# Substitutions in a minibinder against an archaeal SLT domain protein

The starting design was a 63-residue minibinder that lay with two helices against a mostly loop-built surface of its target, a transglycosylase SLT domain protein from an uncultured archaeon.

Target sequence: MKKLLFVIFMLCSAAAWAQDIYDNAELVTGCPAWILRGIAGTESGYNPAAVGDDGISVGMFQINERYHDERARKYGEYNPYNSEQAVLIAGYIMADNIRRLSDILDAIAAYRQGVTGVRKHGRTEWYVNKVYKYGVKKYHE

Starting binder: DIARKKRVLRNMLDTLEDLINNGGDPKVIEIFIEAVARLIKKWGVDDPEIKERYEELVKKYLS

In silico complex, binder last:
Amino acid sequence: MKKLLFVIFMLCSAAAWAQDIYDNAELVTGCPAWILRGIAGTESGYNPAAVGDDGISVGMFQINERYHDERARKYGEYNPYNSEQAVLIAGYIMADNIRRLSDILDAIAAYRQGVTGVRKHGRTEWYVNKVYKYGVKKYHE
Amino acid sequence: DIARKKRVLRNMLDTLEDLINNGGDPKVIEIFIEAVARLIKKWGVDDPEIKERYEELVKKYLS
């Protein structure tokens, strides 16, 4: 009896907390939620435990672990495998890209290439197309 | 770099612990359980703190 009531209460509380992490990150950082969904899909297939480049690219957003301390100082401490935290870091990175490049598609490409890489070589269209595919097209399917 | 690899594992274990303690999605918990075991083996990490913590968390989840 008590365990069933506790489970029902916890399920109701969990449902109240089932807020879209991408929408929250947009409110906090200004980066559009569809871009963050697209990056998550493109970078990891929505896998919060993803580890690439022998531990350099980490979590659902494949954040570069080498810059962890710098980003923690700028945006606050975070665990890149906690997707509620990692999406905020990805959002802050994207907000900076948008400010620095002014073109939203260039800013998206800069998540992979860096701002310097986009300025020197132009944006990589396949990456932008894949972000759009996951963030808009696949999301609505 | 072994220090980076240990940091990766500790951060994944922090997330695994939070998920287990807060009633997280079992599918996500099991993804982290598999990923940590795989990386410990792949990287040859011989750190008793990391290995013992992993085993304790898995035991807690299965209990």
């Amino acid at each position: 009896m008590k365990k069933l009531l506790f489970v029902i209460f916890m399920l109701c509380s969990a449902a109240a907390w089932a807020q879209d992490i991408y929408d929250n990150a947009e409110l906090v950082t200004g980066c559009p939620a569809w871009i963050l969904r697209g990056i998550a899909g493109t970078e990891s297939g929505y896998n919060p435990a993803a580890v690439g480049d022998d531990g350099i690219s980490v979590g659902m957003f494949q954040i570069n672990e080498r810059y962890h301390d710098e980003r923690a100082r700028k945006y606050g401490e975070y665990n890149p495998y906690n997707s509620e935290q990692a999406v905020l870091i990805a959002g802050y990175i994207m907000a900076d890209n948008i400010r620095r490049l002014s073109d939203i598609l260039d800013a998206i490409a800069a998540y992979r290439q860096g701002v310097t890489g986009v300025r020197k070589h132009g944006r990589t269209e396949w990456y932008v197309n894949k972000v759009y595919k996951y963030g808009v097209k696949k999301y609505h399917e | 770099d072994i220090a980076r690899k240990k940091r990766v594992l500790r951060n994944m274990l922090d997330t695994l612990e939070d998920l287990i303690n807060n009633g997280g999605d079992p599918k996500v918990i099991e993804i982290f359980i598999e990923a940590v075991a795989r990386l410990i083996k792949k990287w040859g990490v011989d750190d008793p703190e990391i290995k013992e913590r992993y085993e304790e968390l898995v035991k807690k989840y299965l209990s």

All structures and binding effects described here were computed, and none was measured.

On binder helix 1, Arg4, Lys5 and Arg7 met the target's acidic Asp54 and Glu65. Val8 rested on target Gly55, while Asn11, Met12 and Thr15 gathered around target Tyr81. From helix 2, Phe32 covered target Pro48, Ala49 and Tyr81, and Leu39 and Trp43 leaned on target Val51. Each round made one substitution in the working design, the best so far, and was compared with it.

## Round 1: D18E

D18E left predicted binding essentially unchanged. Asp18 had no lasting contact with the target, whereas the longer glutamate reached target Asn82 and formed a hydrogen bond. A peripheral bond that competes with water may be worth little. Asp18 stayed.

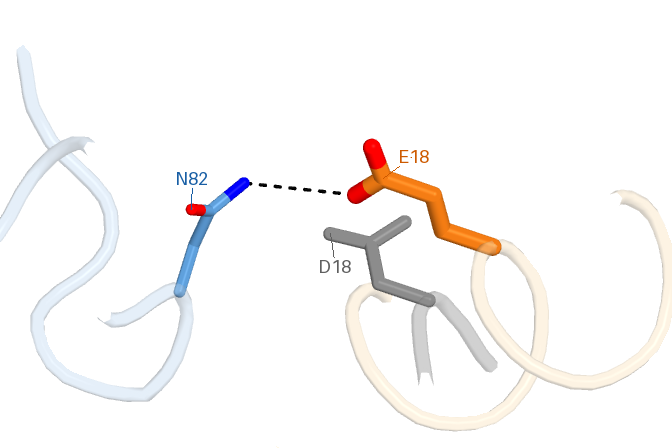
D18E beside target Asn82, with the old side chain gray, the new one orange and target residues blue. The close-ups each come from a single predicted structure, whose polar contacts are dashed; the text goes by what most predictions agree on, which may be fewer bonds.

## Round 2: K42Y

K42Y was predicted to be harmful and was dropped. Neither side chain engaged the target steadily. Elsewhere, binder Arg4 gained contact with target Gly55 but lost its hydrogen bond to the Asp54 backbone, so the effect may have been indirect.

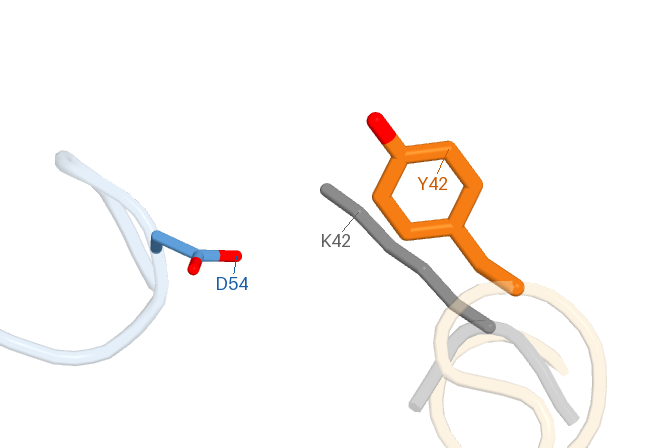
K42Y shown with target Asp54.

## Round 3: I2L

I2L was predicted to be harmless, though no improvement, and Ile2 stayed. Both of these similar hydrophobic side chains lay off the interface.

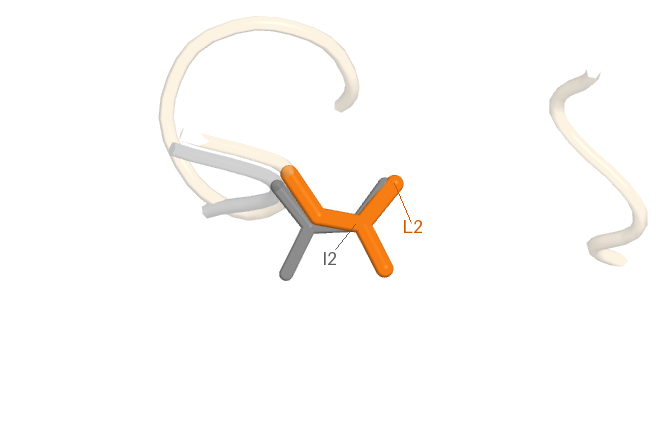
I2L, with no target residue close enough to draw.

## Round 4: K42F

With K42F, predicted binding was reduced, and Lys42 was retained. Phenylalanine found no stable contact either, so the contacts did not explain the loss. Since both aromatics removed a positive charge, lysine may have offered a longer-range attraction to target Asp54.

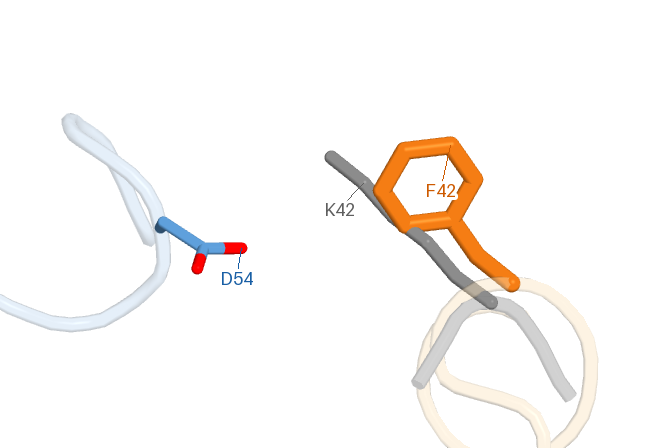
K42F shown with target Asp54.

## Round 5: R7I

R7I made the binder less likely to bind, by the model. Arg7 had formed a salt bridge with target Glu65, which the short, uncharged isoleucine could not replace. Binder Arg4 also lost its hydrogen bond to the target's Asp54 backbone. Arg7 stayed.

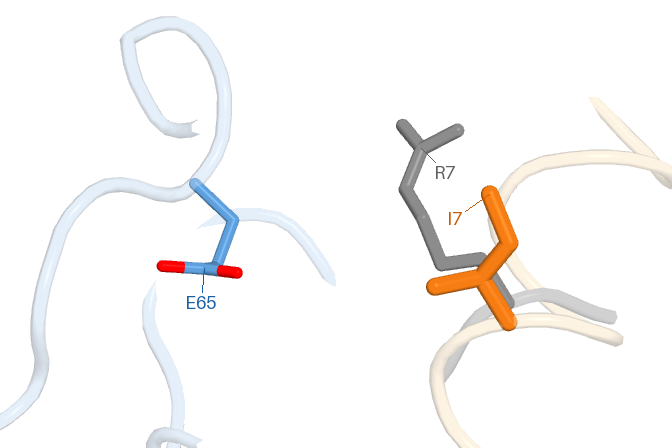
R7I shown with target Glu65.

## Round 6: F32R

F32R was expected to hurt badly and was discarded. Phe32 had lain against target Pro48, Ala49 and Tyr81, and with arginine the binder could no longer be placed reliably. A flexible, charged side chain probably suited that nonpolar patch poorly.

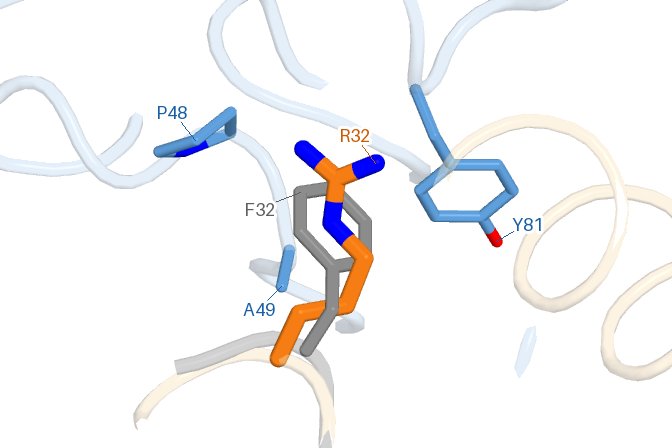
F32R laid onto the earlier design's pose, with target Pro48, Ala49 and Tyr81.

## Round 7: N11D

N11D improved predicted binding and entered the working design. Like asparagine, aspartate touched target Tyr81 and kept a backbone hydrogen bond to target Asn79, and it added close contact with Asn79. It also brought a negative charge near target Glu65, normally a liability. The snugger fit may have outweighed that repulsion, but the contacts explained the gain only partly.

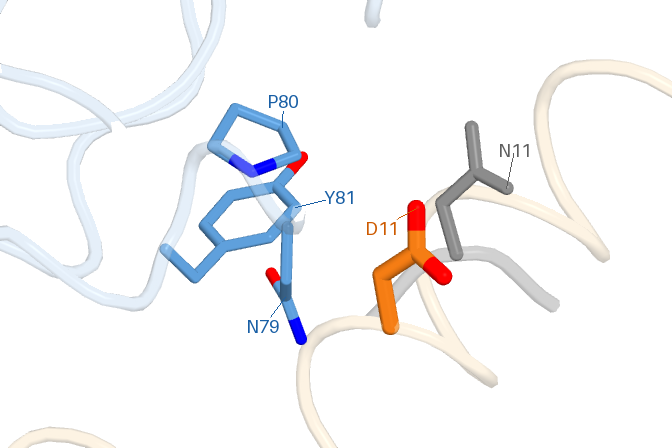
N11D shown with target Asn79, Pro80 and Tyr81.

## Round 8: F32L

F32L sharply reduced predicted binding, so Phe32 stayed. Of the ring's three target partners, leucine only grazed Ala49. Binder Thr15 gained contact with target Asn82, but binder Arg4, Met12 and Trp43 lost their hold on target Glu65, Val51 and Gly55, respectively. Being hydrophobic was apparently not enough without the ring's reach and flat face.

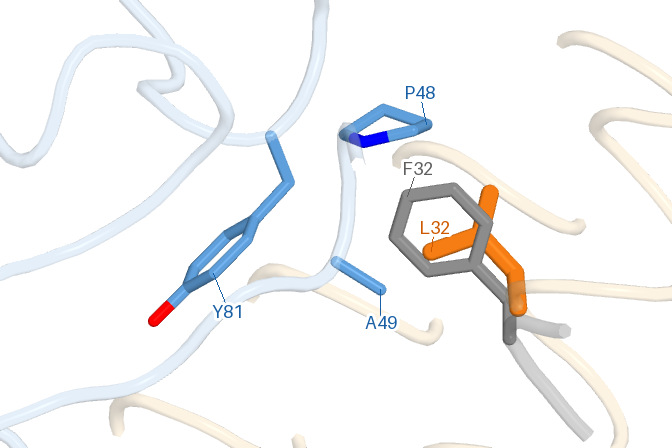
F32L shown with target Pro48, Ala49 and Tyr81.

## Round 9: T15I

T15I was predicted to be very helpful and joined N11D in the working design. Threonine had hydrogen-bonded to target Asn79 and touched Tyr81. Isoleucine gave up the bond and nestled against Asn79, Tyr81 and Asn82, suggesting that nonpolar coverage mattered more here than a hydroxyl.

The gain came despite losses elsewhere. Binder Arg4 and Arg7 let go of target Glu65, and binder Met12 left target Val51.

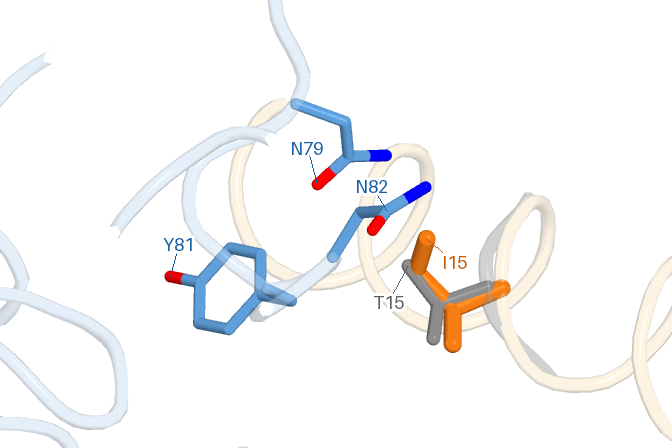
T15I shown with target Asn79, Tyr81 and Asn82.

## Round 10: I2L

Tried on the updated working design, I2L again left predicted binding about the same. Neither residue made steady contact with the target, and Ile2 was kept.

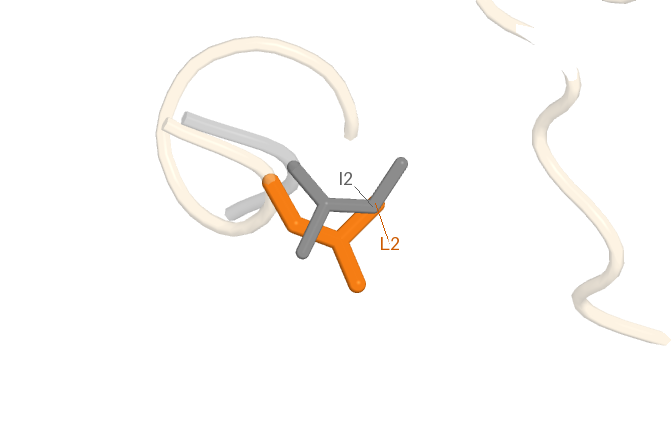
I2L, with no target residue within drawing range.

## Round 11: F32W

F32W made binding far less likely, by the model, and was rejected. The phenylalanine's fit against target Pro48, Ala49 and Tyr81 gave way to an uncertain binding arrangement. Tryptophan is also aromatic, but its larger ring system may have been too bulky for the space.

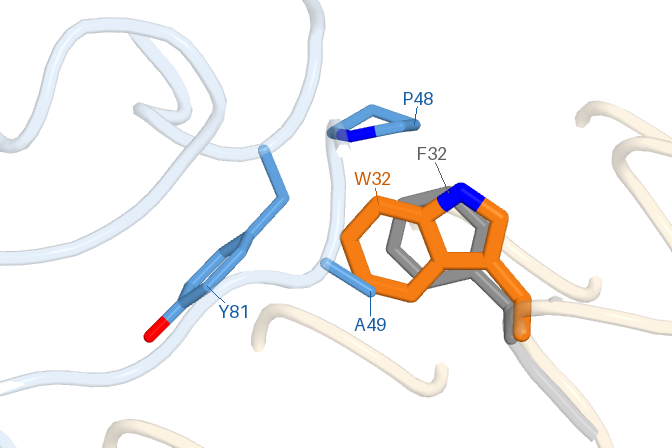
F32W superimposed on the earlier design's pose, with target Pro48, Ala49 and Tyr81.

## Round 12: V8E

V8E was expected to hurt, and Val8 stayed. Valine had sat against target Gly55, while glutamate touched target Tyr81 instead. Binder Arg4 gained a hydrogen bond to the Gly55 backbone. That probably did not repay the cost of replacing a compact nonpolar contact with a partly buried charge.

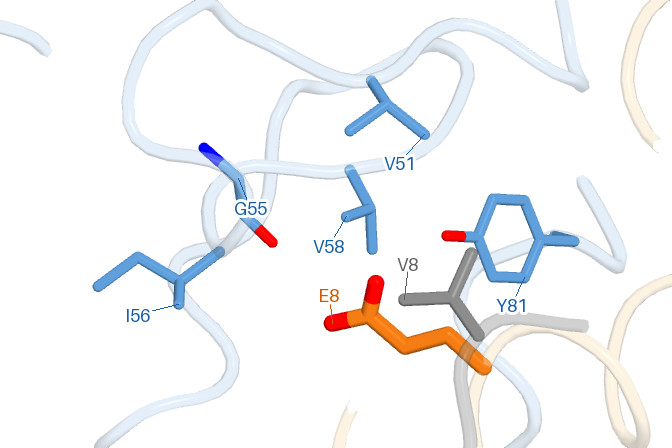
V8E among target Val51, Gly55, Ile56, Val58 and Tyr81.

## Round 13: A35E

A35E was predicted to be very harmful and was dropped. Ala35 had only brushed target Ala49, yet the glutamate variant had no dependable placement on the target. A light contact can mark a tight space, and this one probably lacked room for a long, charged side chain.

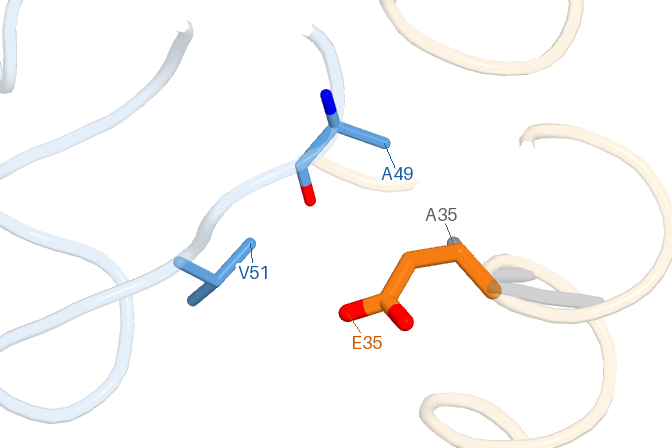
A35E laid onto the earlier design's pose, with target Ala49 and Val51.

## Round 14: R7E

Predicted binding fell steeply with R7E, so Arg7 remained. By this stage the arginine rested against target His68 without a salt bridge. With glutamate, the model could not settle on a complex. The reversed charge was likely repelled by target Glu65 and Asp69, which would explain a heavier penalty than neutral isoleucine had incurred.

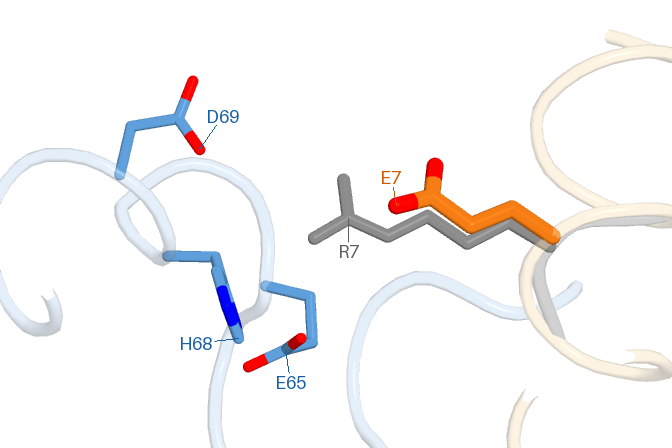
R7E overlaid on the earlier design's pose, with target Glu65, His68 and Asp69.

## Round 15: L39V

L39V left the binder much less likely to bind, by the model, and was discarded. Leu39 had pressed against target Val51, and the valine variant could not be positioned with confidence. Valine is shorter and less favorable in helices, so it may have both missed Val51 and unsettled helix 2.

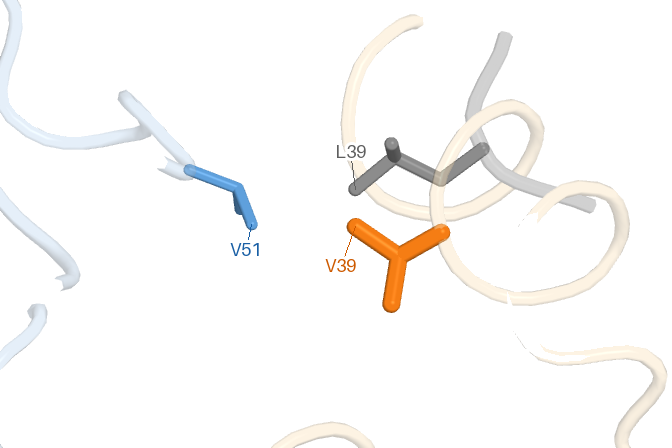
L39V shown with target Val51.

## Round 16: F32D

F32D was expected to hurt severely, and Phe32 was retained. No trustworthy arrangement emerged once the ring had left target Pro48, Ala49 and Tyr81. A short carboxylate presumably could neither cover that patch nor shed its water cheaply.

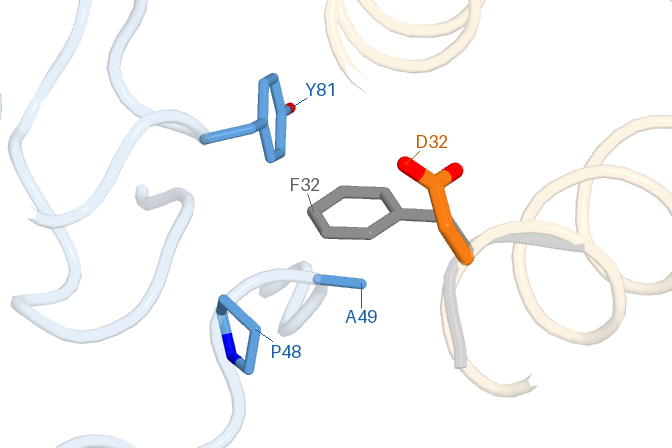
F32D laid onto the earlier design's pose, with target Pro48, Ala49 and Tyr81.

## Round 17: D11W

D11W was predicted to be helpful and was adopted. Aspartate had touched target Tyr81 while holding a like charge near target Glu65. Tryptophan kept the backbone hydrogen bond to target Asn79 and spread across Glu65, His68, Asn79, Pro80 and Tyr81.

Binder Arg7 formed salt bridges with target Glu65 and Asp69, and binder Arg4 regained Glu65, although binder Met12 lost target Ala49. Both the broader coverage and the removal of the negative charge plausibly contributed.

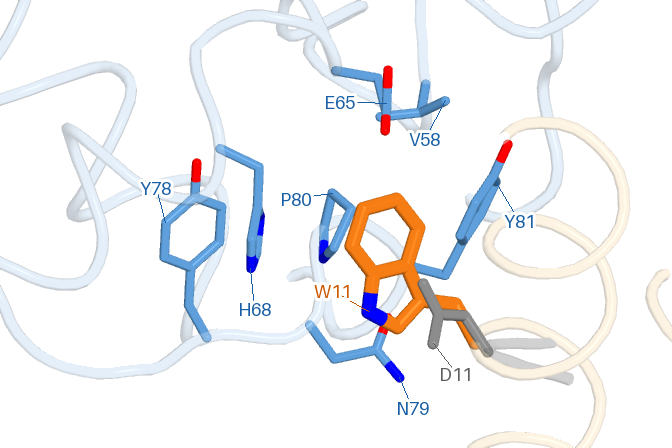
D11W among target Val58, Glu65, His68, Tyr78, Asn79, Pro80 and Tyr81.

## The final design

The best design overall was N11W+T15I, with position 11 having passed through aspartate. Its predicted binding was far better than that of the start, and its interface was modelled with confidence.

Final binder: DIARKKRVLRWMLDILEDLINNGGDPKVIEIFIEAVARLIKKWGVDDPEIKERYEELVKKYLS

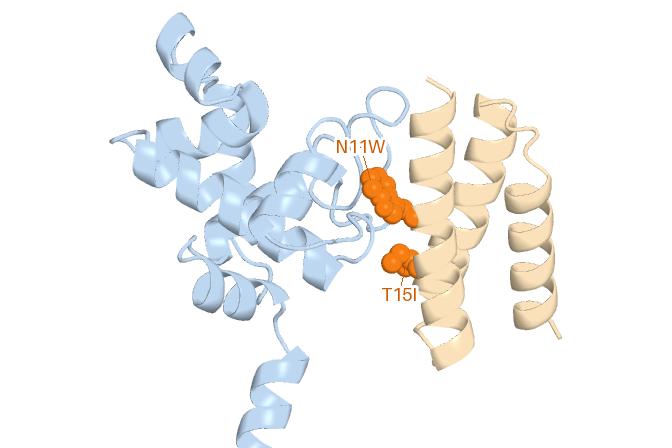
The whole final complex, with the target pale blue, the binder pale orange and the side chains that differ from the start as orange spheres.

## What this target wants from a binder

The predictions favored nonpolar coverage around target Tyr81, which binder Val8, Trp11, Met12, Ile15 and Phe32 all touched in the final design. Position 11 did best with a broad aromatic, and position 15 preferred isoleucine to threonine. Position 32 called for phenylalanine, since leucine, tryptophan, arginine and aspartate all fared far worse. Target Val51 was best met by leucine at binder position 39, alongside the untested Trp43.

The predictions also favored positive charge facing target Asp54, Glu65 and Asp69. Binder Arg4, Lys5 and Arg7 supplied it, though only Arg7 was tested. The changes to avoid were glutamate at binder positions 7, 8 and 35, isoleucine at 7, a shorter side chain at 39, and aromatics in place of Lys42. Conservative changes at positions 2 and 18 made little predicted difference, even when one added a hydrogen bond.